Side-chain swaps in a nanobody against a Micromonospora helix-turn-helix protein

The target is a helix-turn-helix protein from Micromonospora, or possibly one domain of it.

Target sequence: MTRRRFSPHALRARRTQLGVSQKKLAEVLNVAPATVCDWENGRKTPANHRLPDLATVLYCPMDDLFEAVAA

Starting nanobody, numbered sequentially along the chain: QVQLQESGGGLVQAGGSLRLSCAASGSNFRLYNLGWYRQAPGKEREFVATIDWEGKTNYADSVKGRFTISRDNAKNTVYLQMNSLKPEDTAVYYCAVRPALFSLEEFPPLYWGQGTQVTVSS

The two are predicted to dock like this:
């Protein structure tokens, strides 16, 4: 069974694909710009309750924001 | 997902006014750009007005100056004030939403209401 975890890379890739700055994403989510920066650099992981809002704003399946973890 | 319900339609004489409301449930309304669209019988659905997550508005030329879109995020509601109504405004009016990061030019609306009939008699 493959475990999955939040992917900082997937978040950055999707945001960049949409042409949206970290600041703009933070404004829409009502979080500090530093929070989005921390998520994308792996310093913090979004709380579970924020994941639906992230998927909504980025218009992607929630699973697209996760990656497989080596066993 | 998001469920949208329009209200406020009806029959009105030309020159009259109506105010449409659209209530949303099941989602954080603040995360969406909101819009009104309309479809007359036998025609394609057309854009009427939008209001983005920051409150910036945009209108179709045919309604500019007569219609005003507004939003109340606390009530999860978007409004369309329609003044100086004309028979050509007769249509089913739909509210619709798209994610806040998406512009009208890039993506069609994702979720639609059931529609409310507006009939303007001459």
């Amino acid at each position: 069974m493959t475990r999955r975890r939040f992917s900082p890379h997937a978040l950055r890739a999707r945001r960049t694909q949409l042409g949206v700055s970290q600041k703009k994403l933070a404004e829409v989510l009502n979080v500090a710009p530093a929070t989005v920066c921390d998520w994308e650099n792996g310093r913090k992981t979004p709380a579970n309750h924020r994941l639906p809002d992230l998927a909504t704003v980025l218009y992607c399946p929630m699973d697209d924001l996760f990656e497989a973890v080596a066993a | 997902q998001v469920q949208l319900q329009e209200s406020g339609g009806g029959l009105v004489q030309a020159g009259g006014s109506l105010r449409l409301s659209c209530a949303a449930s099941g989602s954080n309304f603040r995360l969406y750009n909101l819009g009104w669209y309309r479809q007359a019988p036998g025609k394609e659905r057309e854009f009427v007005a939008t209001i983005d997550w920051e409150g910036k508005t945009n209108y179709a030329d045919s309604v500019k100056g007569r219609f005003t879109i507004s939003r109340d995020n606390a009530k999860n509601t978007v409004y369309l004030q329609m003044n100086s109504l004309k028979p050509e405004d007769t249509a089913v009016y739909y509210c619709a939403v798209r994610p806040a990061l998406f512009s009208l030019e890039e993506f069609p609306p994702l979720y639609w209401g059931q529609g409310t009939q507006v009939t303007v008699s001459s």

Nothing here is measured in a lab: the structures are predicted, and each outcome comes from a computed score for the interface.

1. L34→P + L110→A ranks higher than the starting design, which serves as the first reference. Binder position 34, in CDR1, has no steady target contact with either side chain. In CDR3, A110 lies against target loop residue Y59 as the leucine did, and binder Y111 now joins it. The smaller side chain may let its neighbour approach, but neither swap is tested alone. The mutant becomes the reference.

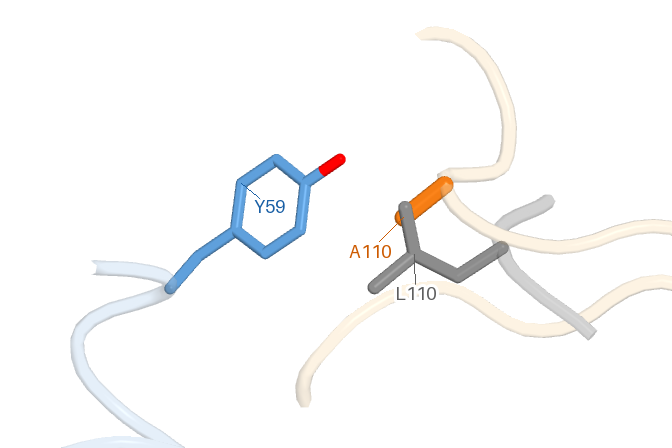
L110→A beside target Y59, with the old side chain gray, the new one orange and the target blue. Here and below, any dashes link polar atoms that lie close in one sampled model; a bond that most other predictions lack is treated as absent in the text.

2. L101→Y brings a large predicted loss. In the reference, this CDR3 leucine rests on a hydrophobic patch formed by target V20, in a loop, and V28 and V57, in helices. With tyrosine, the model cannot place the binder reliably. A plausible cause is the hydroxyl, which is costly to bury among valines without a hydrogen-bond partner. L101 stays.

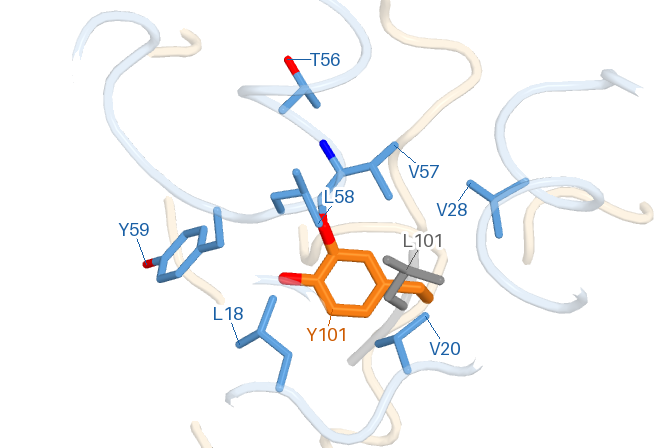
L101→Y with target residues including V20, V28 and V57.

3. P99→A is inferior by the score. The CDR3 proline lies against target Y59, and the alanine mutant has no dependable binding arrangement. Proline offers a nonpolar ring to aromatic partners and also restricts the backbone, so alanine may give up both a contact surface and some control of the loop's shape. The swap is dropped.

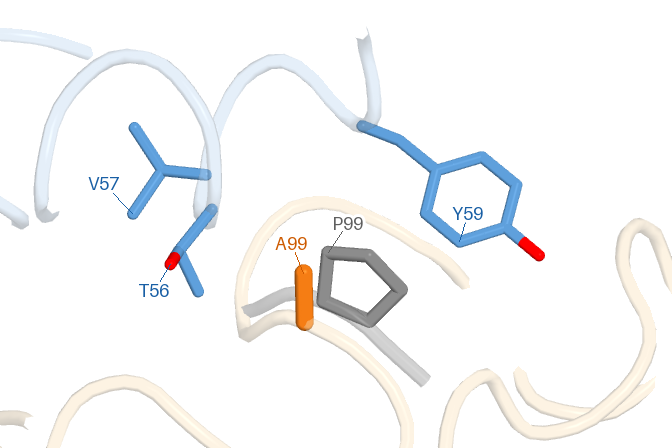
P99→A with target T56, V57 and Y59.

4. L31→Y + Y32→H ranks far lower. In the reference's CDR1, L31 touches target V28, D53, T56 and V57, all helical residues, while Y32 leans on T56. The mutant's position on the target is uncertain. Tyrosine may be too bulky for the leucine's place, or histidine may cover T56 poorly, and the pairing leaves the question open. Neither swap is kept.

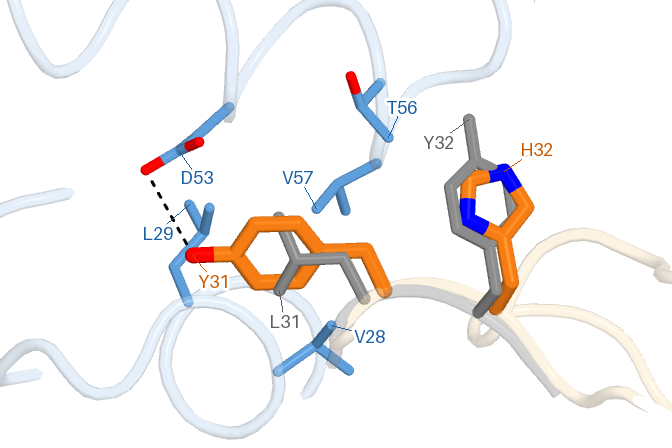
L31→Y + Y32→H with target V28, L29, D53, T56 and V57.

5. With P99→H, the predicted loss is large. Histidine could in principle stack on target Y59, the proline's partner, yet no convincing complex emerges. Since both a small and an aromatic replacement fall short, the likely requirement is proline's particular shape or its hold on the CDR3 backbone. The reference is unchanged.

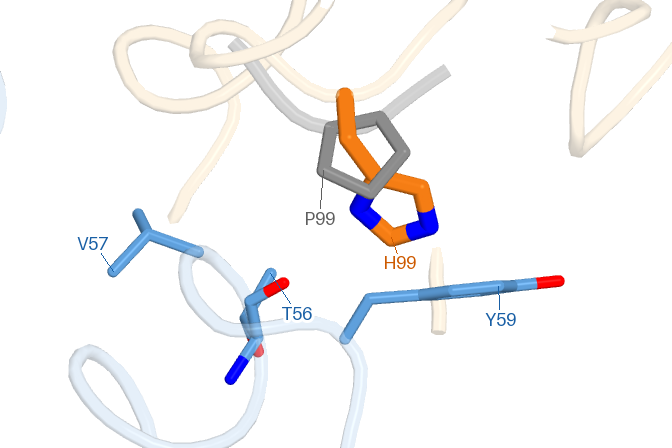
P99→H with target T56, V57 and Y59.

6. L31→M + L101→W ranks lower than the reference. Both original leucines touch target V28 and V57, so the mutant alters two contacts with the same hydrophobic surface, and its placement becomes unreliable. Tryptophan may be too large there, and methionine is more flexible than leucine, but their effects cannot be separated. Both leucines remain.

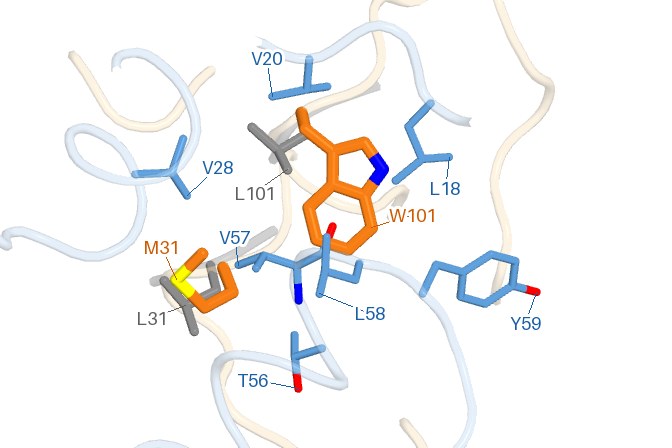
L31→M + L101→W, laid onto the earlier design's pose, with target residues including V20, V28, T56 and V57.

7. L101→F gives a predicted gain. Phenylalanine keeps the leucine's contacts with target V20, V28 and V57 and extends to K24 and L25. In CDR2, binder W53 gains contact with target K24, and binder E54 forms a salt bridge to that lysine, although it also comes near the like-charged target E27. Binder L31 loses target V57, and binder A110 and Y111 leave target Y59. The ring appears to fill the patch more fully than leucine, without tyrosine's hydroxyl or tryptophan's bulk. This mutant is the new reference.

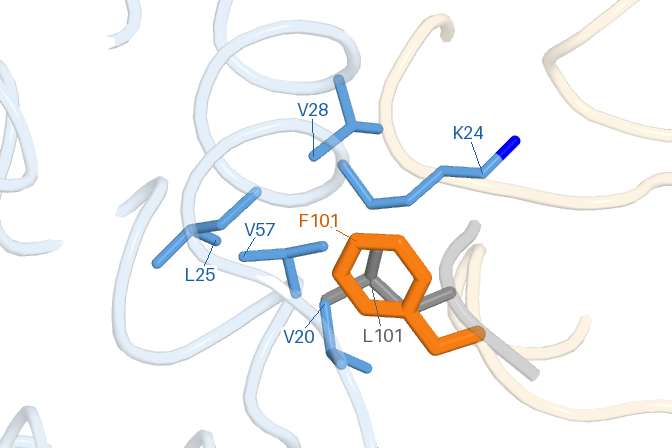
L101→F with target V20, K24, L25, V28 and V57.

8. W53→V + F101→W is far inferior by the score. In the reference, binder W53 spreads over K24, E27 and V28 on one target helix, and F101 covers the adjoining patch. The mutant yields no trustworthy complex. Valine probably cannot span the same stretch of helix, and tryptophan may again overfill position 101, though either swap could be responsible. Both are discarded.

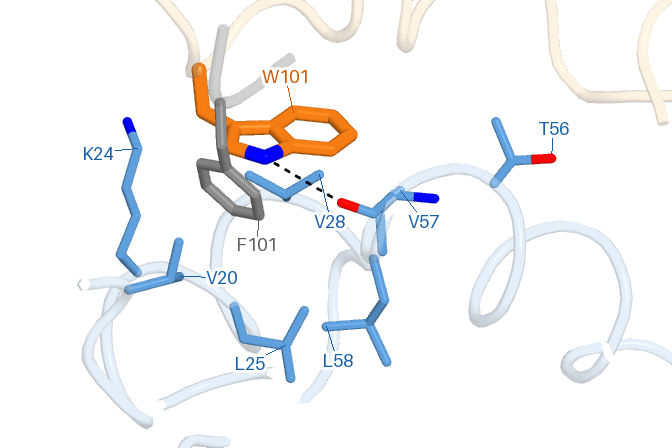
F101→W with target residues including V20, K24, L25, V28 and V57.

9. For N28→A + L31→M, the result is a predicted loss. Alanine removes the hydrogen bond from binder N28, in CDR1, to target D53. Methionine keeps the leucine's contacts with target V28 and D53 but trades T56 for V57. Target K24 also loses its contact with binder F101 and its salt bridge to binder E54, which moves away from target E27 too. Methionine can evidently be accommodated, and the missing polar bonds may explain the decline. The reference stands.

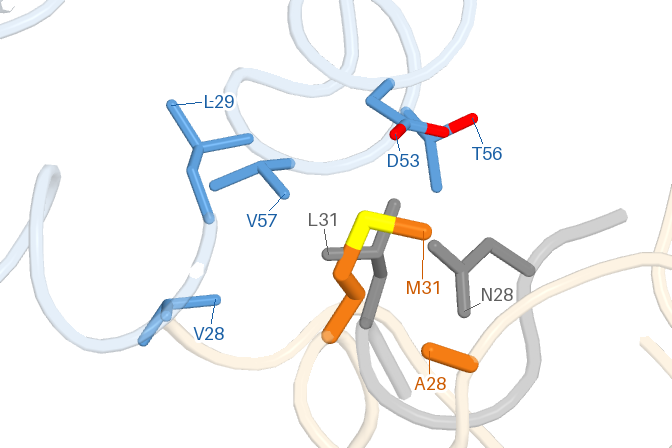
N28→A + L31→M with target V28, L29, D53, T56 and V57.

10. A100→I + F101→I ranks much lower. In the reference's CDR3, A100 only grazes target V28 and V57, while F101 makes the broad contact beside it. With two isoleucines, the binding arrangement is unresolved. These side chains branch close to the backbone and might crowd the loop while failing to match the ring's reach, so hydrophobicity alone seems insufficient. Neither is retained.

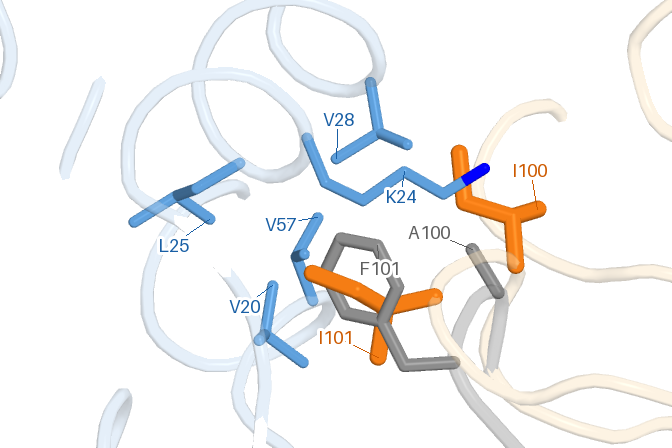
A100→I + F101→I with target V20, K24, L25, V28 and V57.

11. R98→A is superior by the score. Neither arginine nor alanine at this CDR3 position touches the target steadily, but binder A110 returns to target Y59. Removing a long, charged side chain may help the loop settle. Any such effect is indirect, and the contacts do not establish it. The mutant takes over as the reference.

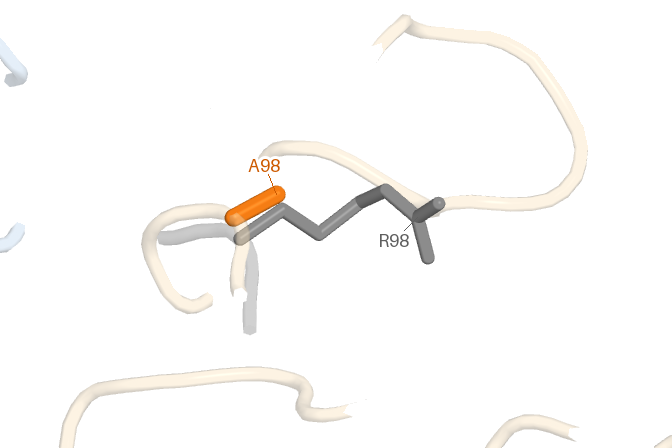
R98→A, with no target residue close enough to be drawn.

12. E105→G leaves the ranking essentially unchanged. This CDR3 position has no steady target contact before or after the swap, which is consistent with a side chain that contributes little to the interface. The reference keeps E105.

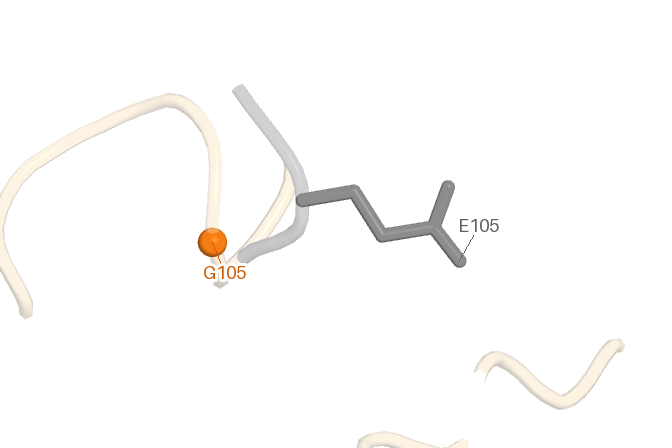
E105→G, with no target residue near enough to appear.

13. F102→V produces a large predicted loss. The CDR3 phenylalanine touches both target L18, in a helix, and Y59, whereas valine reaches only Y59. Binder F107 comes onto target Y59 as binder A110 leaves it. The hydrogen bond from binder N28 to target D53 disappears, as does the contact of binder F101 with target K24. Valine seems too short to bridge the two partners, with consequences across the interface. F102 stays.

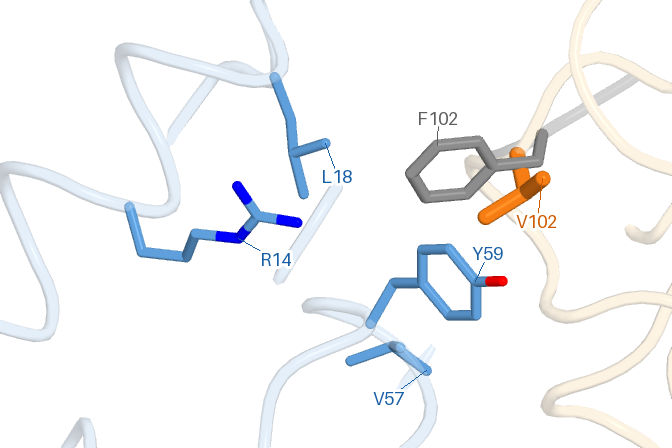
F102→V with target R14, L18, V57 and Y59.

14. F101→M falls far below the reference. Methionine still touches target V20, L25, V28 and V57 and adds L58, while binder Y111 gains target Y59. However, target K24 loses its contacts with binder residues 101 and W53 and its salt bridge to binder E54, which also withdraws from target E27. A flexible chain can occupy the patch, but it apparently does not hold CDR2 against the helix as the flat ring does. The swap is not carried forward.

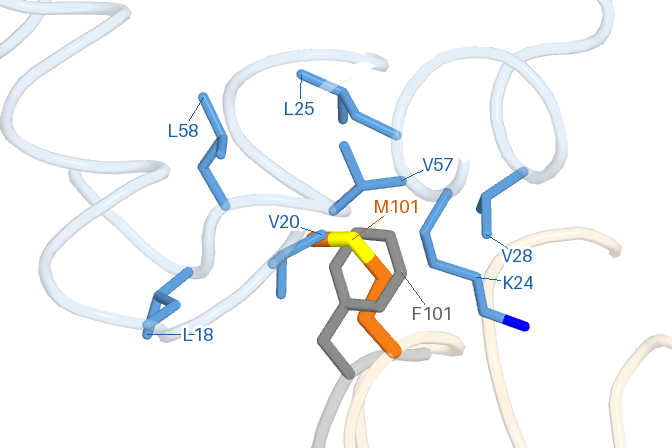
F101→M with target residues including V20, K24, L25, V28, V57 and L58.

15. L31→E is much inferior by the score. The leucine sits against target V28, D53, T56 and V57, and with glutamate the model finds no reliable placement. A carboxylate here would probably be partly buried by the valines and repelled by target D53. The reference retains L31.

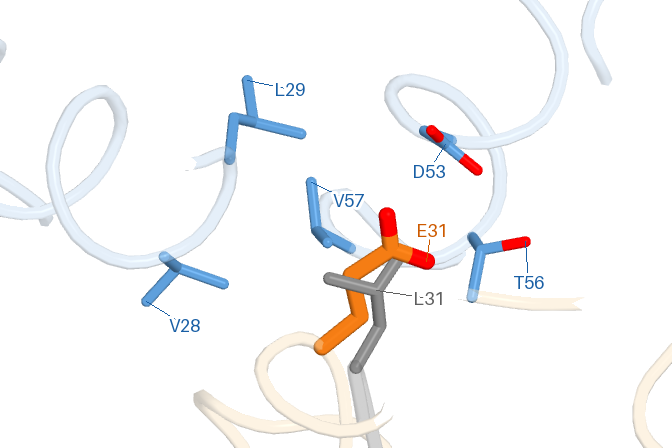
L31→E with target V28, L29, D53, T56 and V57.

16. G55→E + S103→Y + F107→S ranks higher. Binder position 55 is in CDR2, and 103 and 107 are in CDR3. None has a steady target contact with its old or new side chain, so the contacts do not explain the predicted gain. Altered loop preferences are possible, but no single swap can be credited. All three enter the reference.

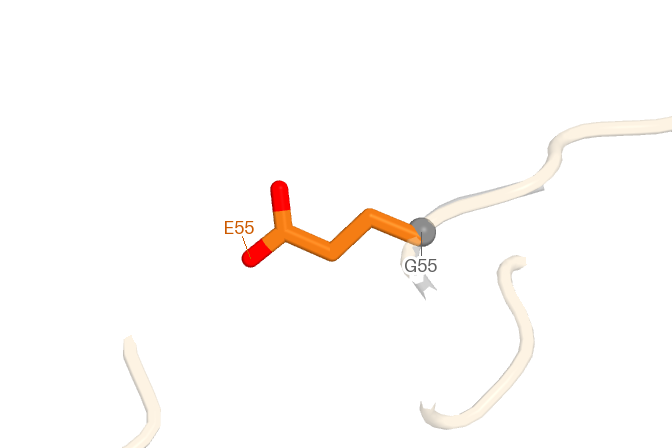
G55→E, with no target residue within drawing range.

17. L31→M + Y32→N + F102→Y results in a large predicted loss, and the complex is no longer modelled with confidence. The swaps affect binder L31 on target V28, D53, T56 and V57, binder Y32 on target T56, and binder F102 on target L18 and Y59. Methionine at 31 is compatible with a defined complex in mutant 9, which casts some suspicion on the lost ring at 32 or the added hydroxyl at 102. The cause remains unresolved, and all three are dropped.

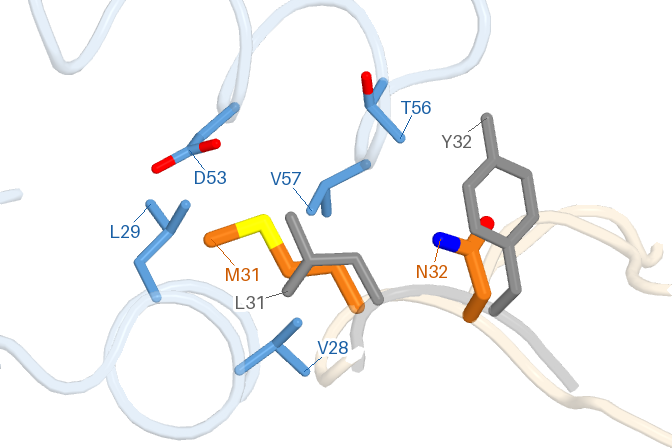
L31→M and Y32→N with target V28, L29, D53, T56 and V57.

18. W53→H + F101→L ranks far lower. Histidine keeps only target V28 of the tryptophan's partners, giving up K24 and E27. Leucine retains target V20, V28 and V57 and adds L58, but misses K24 and L25. New contacts form between binder P99 and target V57 and, by a hydrogen bond, between binder Y103 and target K24. These apparently cannot offset the thinner helix coverage, the lost salt bridge from binder E54 to target K24 and the lost bond from binder N28 to target D53. Mutant 7 already favors phenylalanine over leucine, and the reference holds.

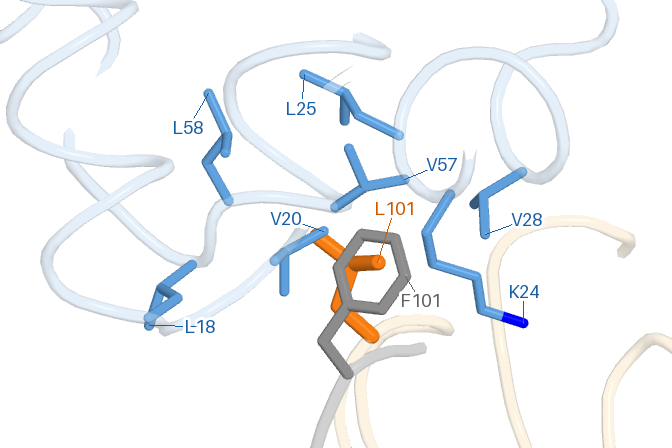
F101→L with target residues including V20, K24, L25, V28, V57 and L58.

19. With F102→L + A110→G, the mutant is far inferior by the score. Like valine before it, leucine at 102 touches target Y59 but not L18, and glycine at 110 gives up the alanine's contact with Y59. The repeated loss of L18 suggests that position 102 needs phenylalanine's reach, although glycine may contribute to the decline. Neither swap is kept.

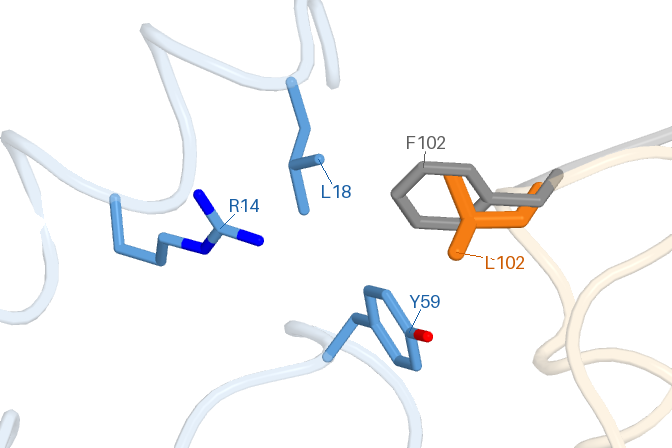
F102→L with target R14, L18 and Y59.

The best design overall is mutant 16, which carries L34→P + G55→E + R98→A + L101→F + S103→Y + F107→S + L110→A. It ranks far higher than the starting design, and its interface is predicted with confidence.

Final sequence: QVQLQESGGGLVQAGGSLRLSCAASGSNFRLYNPGWYRQAPGKEREFVATIDWEEKTNYADSVKGRFTISRDNAKNTVYLQMNSLKPEDTAVYYCAVAPAFFYLEESPPAYWGQGTQVTVSS

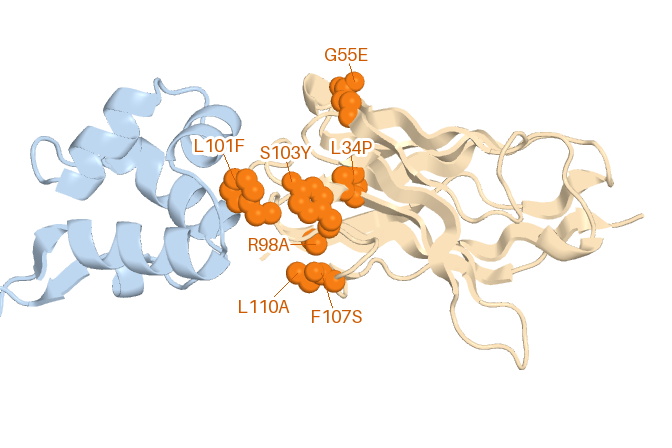
The whole final complex, with the target pale blue, the binder pale orange and side chains that differ from the start as orange spheres.

The predictions favor a mostly hydrophobic interface with closely fitted side chains. Binder position 101 does best as phenylalanine, covering target V20, K24, L25, V28 and V57. A second phenylalanine at 102 bridges target L18 and Y59, with binder P99 and A110 also against Y59. In CDR1, the favored arrangement has a nonpolar L31 on target V28, D53, T56 and V57, with binder Y32 beside target T56. In CDR2, the broad ring of W53 covers target K24, E27 and V28, though replacements at 32 and 53 are tested only alongside other swaps.

Polar contacts complete the modelled interface: binder N28 bonds to target D53, binder R30 to the backbone of target V28, and binder E54 pairs with target K24 despite the nearby E27. The predictions disfavor a hydroxyl, extra bulk or an aliphatic chain in place of F101, smaller side chains at 102, replacement of P99 and a negative charge at 31. They leave more freedom at positions without steady target contact, where swaps such as R98→A can still bring a predicted gain.